A largely helical surface that mixes acidic and basic side chains with exposed hydrophobic ones poses a double problem: a binder must cover the nonpolar groups while accommodating the charges beside them. Here that surface belongs to a SinR family protein from Jiangella, and the binder is an antibody Fv.

Target sequence: MAMMLVSYDAHTPGHSYDHLLDALEGFGAYWHCLDSTWLVETRMSITQVRDSLWLHMHPDDELLVVDVTGAPASWVGFTRECGDWLRDNLDRPGQT

Starting Fv: VH: QVQLQESGPGLVKPSQTLSLTCSFSGFSDPFALMIPGWIRQPSGKGLEWLAYILHDNSAHYNPSLKSRLTISKDTSKNQVSLKITSVTAADTAVYFCARIEDLTFRYWGQGTLVTVSS VL: DIQMTQSTSSLSASVGDRVTITCRASQRLKRFLAWYQQKPGKAVKLLIYYADKLQSGVPSRFSGSGSGTDYTLTISSLQQEDFATYFCQQYFTSRYTFGQGTKLEIK

This is the structural model for those sequences.
């Protein structure tokens, strides 16, 4: 399992993003406590994540995916529930 | 070593449903995570994209044929299928399956000819 | 839908020639443009993606260029095995469309 940070600008007028949101929520564990930034746990490769999300988006949008498995992280200002998720999922050793 | 193999009926009568399957083999990543699709080519004509299906089973169709097309995946058999209802002579073509990778059709099968004739 | 036009449907050339095939889109593609090679009875082969990136296993005599609406495929020194039909394809939108093809024939 890998942890992917997903960030996007998905605001093209007239385009529906319901399928993008459904795809992001369809990963195993996910975190969405920022407007346009998610953490998702997945067995997909980074290019598979990118392709599967982009195919729900508009060509004028932007998408970034970063593999953050085992990366150091620091946060502040989240609710207890959002912050607890980060503590429980970002401090874990990577799985193979 | 990787292979995409189309299988189809060869000949279909007008108004019937055309059913195609494609088997994937030799890939190192799970089929469930792939984005398979279909393209066709009428004799002496250009390529026409038909459909692809994402890992979440979200199906995307060429709008010109959308009402007649159904794409599905069978992850237990490593197969993608396409059905085209109410066929006419205009559906006579070589049908290719493909795999999308890096947003392009990275891998193709050899194609299977389907003729619609009485 | 984005119309893809290959103005030349057939082109005659000899082994060793430099060949250029053109493709025009009805709108700008941001370089989301691929080139394919088709030979009878064989799987279609991806040659070039993102306008100028060579696919793994494709000989370096193939190259792509272009931006906006105008794109080209170049074969720098034609080989016997390069006689085939070549298609461009846009993937700027998820409604993929192809050019009608350019058949490269032996002179």
């Amino acid at each position: 399992m890998a942890m992917m940070l997903v960030s996007y600008d998905a605001h093209t007028p007239g385009h529906s993003y319901d399928h993008l949101l459904d795809a992001l929520e369809g990963f195993g564990a996910y975190w969405h406590c920022l407007d346009s930034t998610w953490l998702v746990e997945t067995r997909m490769s980074i290019t598979q994540v990118r392709d599967s999300l982009w195919l729900h988006m508009h060509p004028d949008d932007e998408l970034l995916v970063v593999d953050v498995t085992g990366a150091p992280a620091s946060w502040v200002g989240f609710t207890r529930e959002c912050g607890d998720w980060l503590r429980d999922n970002l401090d874990r050793p990577g799985q193979t | 070593q990787v292979q995409l193999q189309e299988s189809g009926p060869g000949l279909v009568k007008p108004s019937q449903t055309l059913s195609l399957t494609c088997s994937f083999s030799g890939f190192s990543d799970p089929f469930a995570l792939m984005i398979p699709g279909w393209i066709r080519q009428p004799s002496g004509k250009g390529l026409e994209w038909l459909a692809y299906i994402l890992h979440d089973n979200s199906a995307h169709y060429n709008p010109s044929l959308k009402s007649r097309l159904t794409i599905s995946k069978d992850t237990s058999k490593n197969q993608v299928s396409l059905k085209i209802t109410s066929v006419t002579a205009a559906d006579t073509a070589v049908y290719f399956c493909a795999r999308i990778e890096d947003l392009t059709f990275r891998y193709w099968g050899q194609g299977t000819l389907v003729t619609v004739s009485s | 839908d984005i119309q893809m036009t290959q103005s030349t449907s057939s082109l005659s050339a000899s082994v060793g020639d430099r060949v250029t095939i053109t493709c025009r889109a009805s709108q700008r593609l941001k370089r989301f443009l691929a080139w394919y090679q088709q030979k009878p009875g064989k799987a279609v082969k991806l040659l070039i993606y993102y306008a100028d990136k060579l696919q793994s296993g494709v000989p370096s005599r193939f190259s792509g260029s272009g931006s906006g609406t105008d794109y080209t495929l170049t074969i720098s020194s034609l080989q016997q095995e390069d006689f085939a039909t070549y298609f461009c394809q846009q993937y700027f939108t998820s409604r993929y469309t192809f050019g009608q093809g350019t058949k490269l024939e032996i002179k």

Binder residues are marked HC (heavy chain) or LC (light chain) and numbered sequentially along each chain, not by an antibody scheme. Each round is compared with the parent sequence, the best design up to that point. All structures and effects on binding are computed, not measured, and may be mistaken.

## Round 1: HC p.Asp102Lys

HC Asp102, in CDR-H3, forms a salt bridge with target Arg50 and a backbone hydrogen bond to target Asp51, whose like charge lies close by. Reversing its charge with lysine is predicted to be strongly deleterious. No reliable binding geometry emerges. Lysine probably turns the attraction to target Arg50 into repulsion, and the parent sequence is retained.

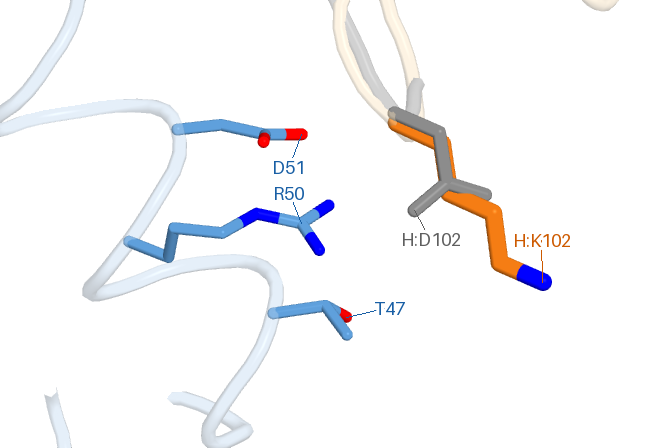
HC p.Asp102Lys overlaid on the parent pose, with the old side chain gray, the new one orange, and target Thr47, Arg50 and Asp51 blue. Dashes in these pictures mark polar contacts in a single prediction; the text follows the consensus of the predictions, so the two can differ.

## Round 2: LC p.Thr93Val

LC Thr93, in CDR-L3, only grazes target Pro59. Exchanging its hydroxyl for a methyl group is predicted to be neutral, and the mutation is not kept. Valine makes the same marginal contact, suggesting that the hydroxyl contributes little.

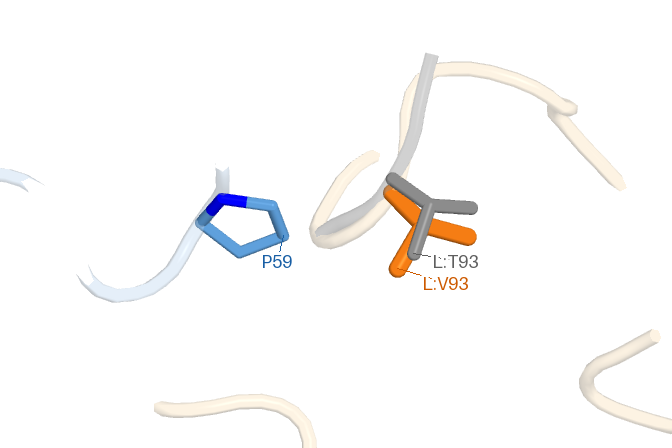
LC p.Thr93Val beside target Pro59.

## Round 3: HC p.Leu54Phe

HC Leu54, in CDR-H2, rests against target Leu55 and His56. Phenylalanine here is predicted to be strongly beneficial and enters the parent sequence.

The ring keeps both contacts and also reaches target Ser52. Nearby, HC Ile35 shifts from target Leu55 to Ser52, while HC His55 gains packing against target Ala23 and a hydrogen bond to its backbone. A salt bridge between LC Lys30 and target Asp60 is lost. The broad, flat ring plausibly covers this helix more fully and helps seat its neighbors.

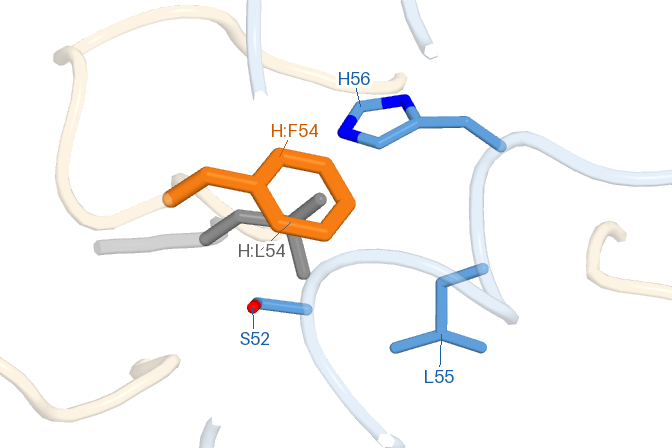
HC p.Leu54Phe with target Ser52, Leu55 and His56.

## Round 4: HC p.Asp102Glu

This mutation adds one methylene to HC Asp102, the partner of target Arg50 and Asp51. The predicted effect is deleterious, so aspartate stays. Glutamate preserves the salt bridge and the backbone hydrogen bond, and adds packing and a hydrogen bond with target Thr47. These contacts do not explain the decline, though a longer, more flexible side chain may cost more to hold in place.

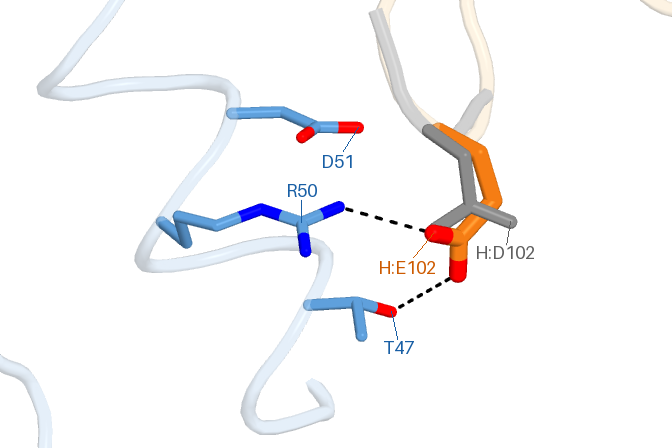
HC p.Asp102Glu with target Thr47, Arg50 and Asp51.

## Round 5: HC p.Tyr52Glu

Glutamate replaces HC Tyr52, a CDR-H2 aromatic residue lying against target Leu55. The change is predicted to be severely deleterious and is discarded. The variant cannot be placed on the target with confidence. A carboxylate is presumably a poor substitute for a ring beside leucine, which offers nothing to offset the cost of desolvating a charge.

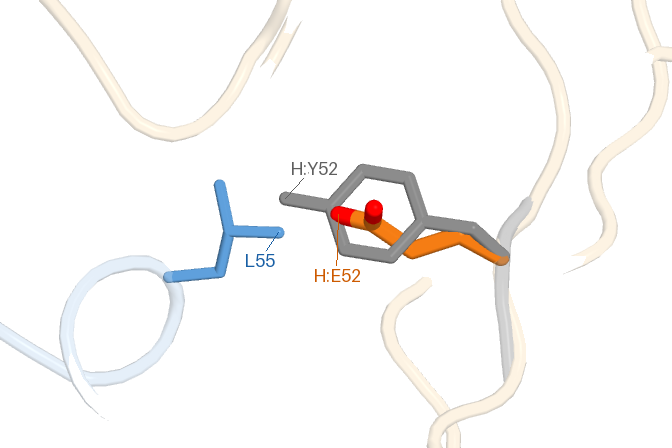
HC p.Tyr52Glu overlaid on the parent pose near target Leu55.

## Round 6: HC p.Ile100Met/LC p.Thr93Trp

In the parent sequence, HC Ile100 of CDR-H3 contacts target Leu55, and LC Thr93 now sits against target Pro59. Introducing methionine and tryptophan together is predicted to be strongly deleterious, and neither is retained. No dependable model of the complex results. The bulky indole may crowd the target loop, or methionine may fit less well than branched isoleucine, but the two effects cannot be separated.

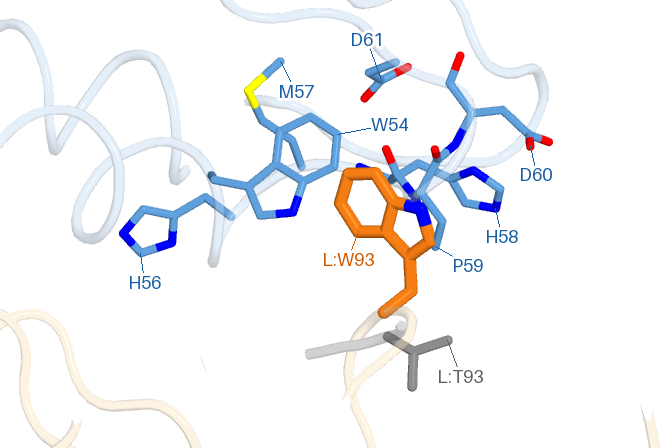
LC p.Thr93Trp overlaid on the parent pose, with target Trp54 and His56 through Asp61.

## Round 7: HC p.Leu33Phe

HC Leu33, in CDR-H1, lies against Arg43 and Met44 in a target loop. Its replacement by phenylalanine is predicted to be beneficial, and the variant becomes the parent sequence. The ring touches the same two residues. A subtle improvement in fit is possible, but the contacts alone do not account for the gain.

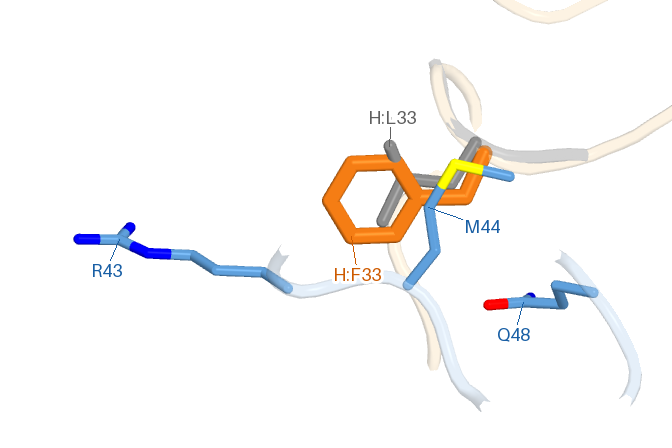
HC p.Leu33Phe with target Arg43, Met44 and Gln48.

## Round 8: HC p.Phe33Ile/p.Ser58Arg

Isoleucine replaces HC Phe33, which covers target Arg43 and Met44, and arginine replaces HC Ser58, a CDR-H2 residue that brushes target His56. The pair is predicted to be strongly deleterious and is dropped.

HC Ile33 makes no persistent contact. Instead, HC Pro30 meets target Arg43, and HC Phe31 meets both target Arg43 and Met44. HC Arg58 lies against target His19 and Asp22, forming a salt bridge with the latter. An apparent rearrangement of CDR-H1 may outweigh that new ion pair, although neither mutation can be blamed individually.

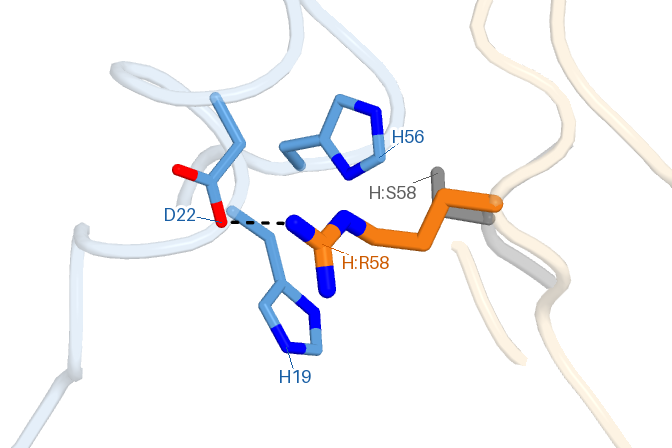
HC p.Ser58Arg with target His19, Asp22 and His56.

## Round 9: HC p.Phe54Leu/p.Arg99Phe

HC Phe54, which spans target Ser52, Leu55 and His56, reverts to leucine, while HC Arg99 of CDR-H3, in marginal contact with target Gln48, becomes phenylalanine. A strongly deleterious effect is predicted, leaving the parent sequence unchanged.

HC Leu54 no longer reaches target Ser52, and HC Phe99 has no stable target partner. CDR-H1 also changes its contacts: HC Phe33 leaves target Arg43 and Met44 for Ser45, and HC Asp29 loses its hydrogen bond to target Gln48. Backbone hydrogen bonds appear from HC Phe31 to target Gln48 and from HC Ala32 to target Ser45. Round 3 suggests that the reversion contributes, but the share of each mutation is unresolved.

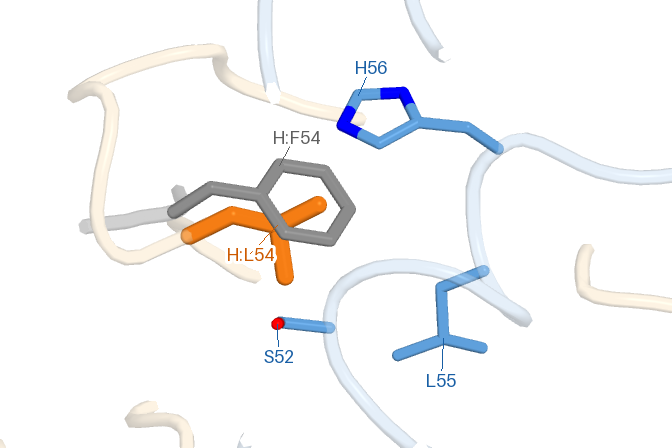
HC p.Phe54Leu with target Ser52, Leu55 and His56.

## Round 10: HC p.Leu103His

HC Leu103, in CDR-H3, nestles against target Asp51, Trp54 and Leu55, with a backbone hydrogen bond to the aspartate. Histidine at this position is predicted to be severely deleterious and is not adopted. The bound arrangement becomes uncertain, so no new contacts can be assigned. A polar imidazole is probably ill suited to the nonpolar surface that leucine covers.

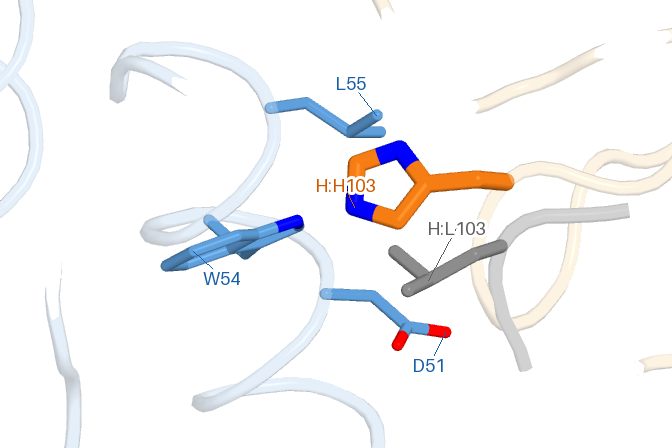
HC p.Leu103His overlaid on the parent pose, with target Asp51, Trp54 and Leu55.

## Round 11: LC p.Ser94Ile

LC Ser94, in CDR-L3, contacts target Leu55. The larger, hydrophobic isoleucine is predicted to be neutral, and serine remains. Isoleucine touches the same leucine, while HC His60 loses its packing against target His56. Any benefit from added nonpolar surface may be offset by that loss.

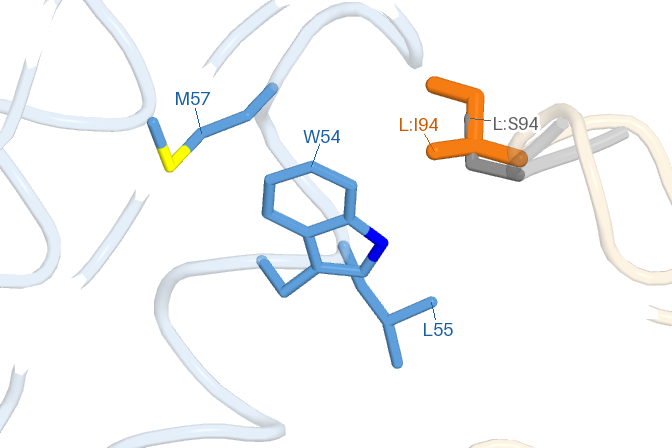
LC p.Ser94Ile with target Trp54, Leu55 and Met57.

## Round 12: LC p.Arg31Lys

Lysine replaces LC Arg31, a CDR-L1 residue with no sustained target contact. The prediction is neutral, and the parent sequence stands. Lysine likewise fails to engage the target, so conserving the charge outside the interface presumably alters little.

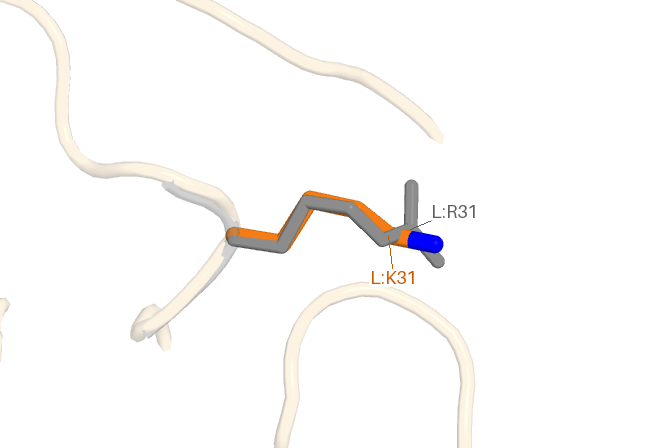
LC p.Arg31Lys, with no target residue near enough to show.

## Round 13: HC p.Asp56Asn/p.Ser58Gly

In CDR-H2, HC Asp56 lightly touches target Asp22, Ala23 and Gly26, and HC Ser58 skims target His56. Changing them to asparagine and glycine is predicted to be beneficial, and both mutations are carried forward.

HC Asn56 forms a hydrogen bond to the backbone of target Asp22, whereas HC Gly58 makes no lasting contact. The amide supplies a donor and removes a negative charge near an acidic residue, and glycine may let the loop turn more easily. Either or both could underlie the gain, since neither is tested alone.

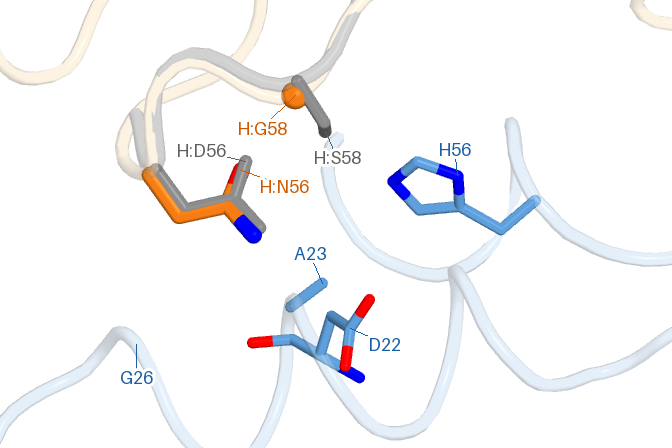
HC p.Asp56Asn/p.Ser58Gly with target Asp22, Ala23, Gly26 and His56.

## Round 14: HC p.Phe33Ala

Alanine removes the ring of HC Phe33 from target Arg43 and Met44. This truncation is predicted to be neutral, and phenylalanine is kept. HC Ala33 contacts only target Met44. Because alanine roughly matches phenylalanine, which surpasses leucine in an earlier background, neither size nor contacts explain the preferences here.

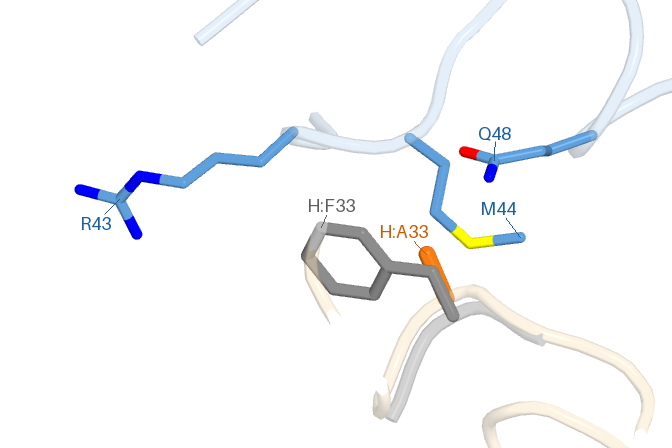
HC p.Phe33Ala with target Arg43, Met44 and Gln48.

## Round 15: HC p.Phe54Met

Flexible methionine takes the place of HC Phe54 against target Ser52, Leu55 and His56. The mutation is predicted to be strongly deleterious and is rejected.

Methionine reaches the same residues, and HC Ile35 regains target Leu55. However, HC His55 loses its packing and hydrogen bond with target Ala23, and HC Asn56 loses its bond to the backbone of target Asp22. Together with round 3, this suggests that the rigid ring helps position CDR-H2 so that its neighbors can reach that helix.

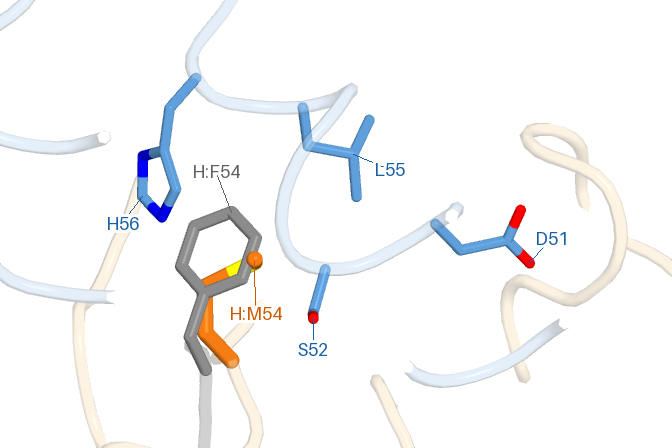
HC p.Phe54Met with target Asp51, Ser52, Leu55 and His56.

## Final design and site preferences

The best design carries HC p.Leu33Phe/p.Leu54Phe/p.Asp56Asn/p.Ser58Gly and an unchanged LC. It is predicted to be far better than the starting Fv, and its interface is modelled with confidence.

Final Fv: VH: QVQLQESGPGLVKPSQTLSLTCSFSGFSDPFAFMIPGWIRQPSGKGLEWLAYIFHNNGAHYNPSLKSRLTISKDTSKNQVSLKITSVTAADTAVYFCARIEDLTFRYWGQGTLVTVSS VL: DIQMTQSTSSLSASVGDRVTITCRASQRLKRFLAWYQQKPGKAVKLLIYYADKLQSGVPSRFSGSGSGTDYTLTISSLQQEDFATYFCQQYFTSRYTFGQGTKLEIK

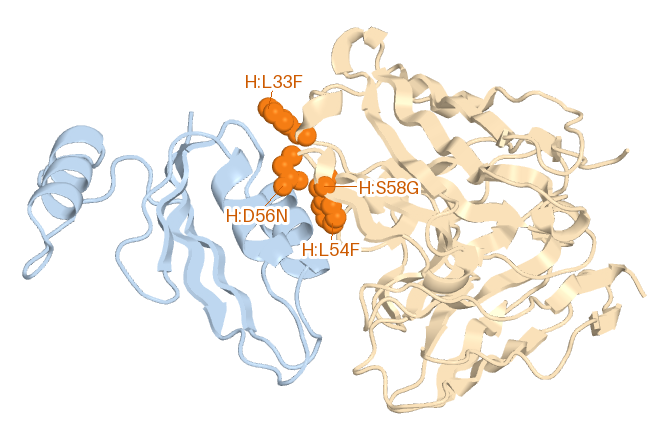
The final complex, with the target pale blue, the binder pale orange and side chains that differ from the start as orange spheres.

The predictions favor a hydrophobic cluster around target Leu55, with aromatic rings at HC positions 52 and 54 and leucine at HC position 103. HC Ile100, HC His60, LC Ser94 and LC Tyr96 also meet that residue, and LC Phe92 covers target Pro59. Around this center, they favor a short acidic side chain at HC position 102, facing target Arg50, and hydrogen bonds from HC His55 and Asn56 to the backbone of target Ala23 and Asp22. The asparagine is supported only in combination with HC Gly58.

HC position 33 accepts phenylalanine or alanine, and the single mutations tried at LC positions 31, 93 and 94 offer no predicted gain. The predictions disfavor reversing the charge of HC Asp102 or lengthening it, placing glutamate at HC position 52 or histidine at HC position 103, and exchanging the ring of HC Phe54 for leucine or methionine.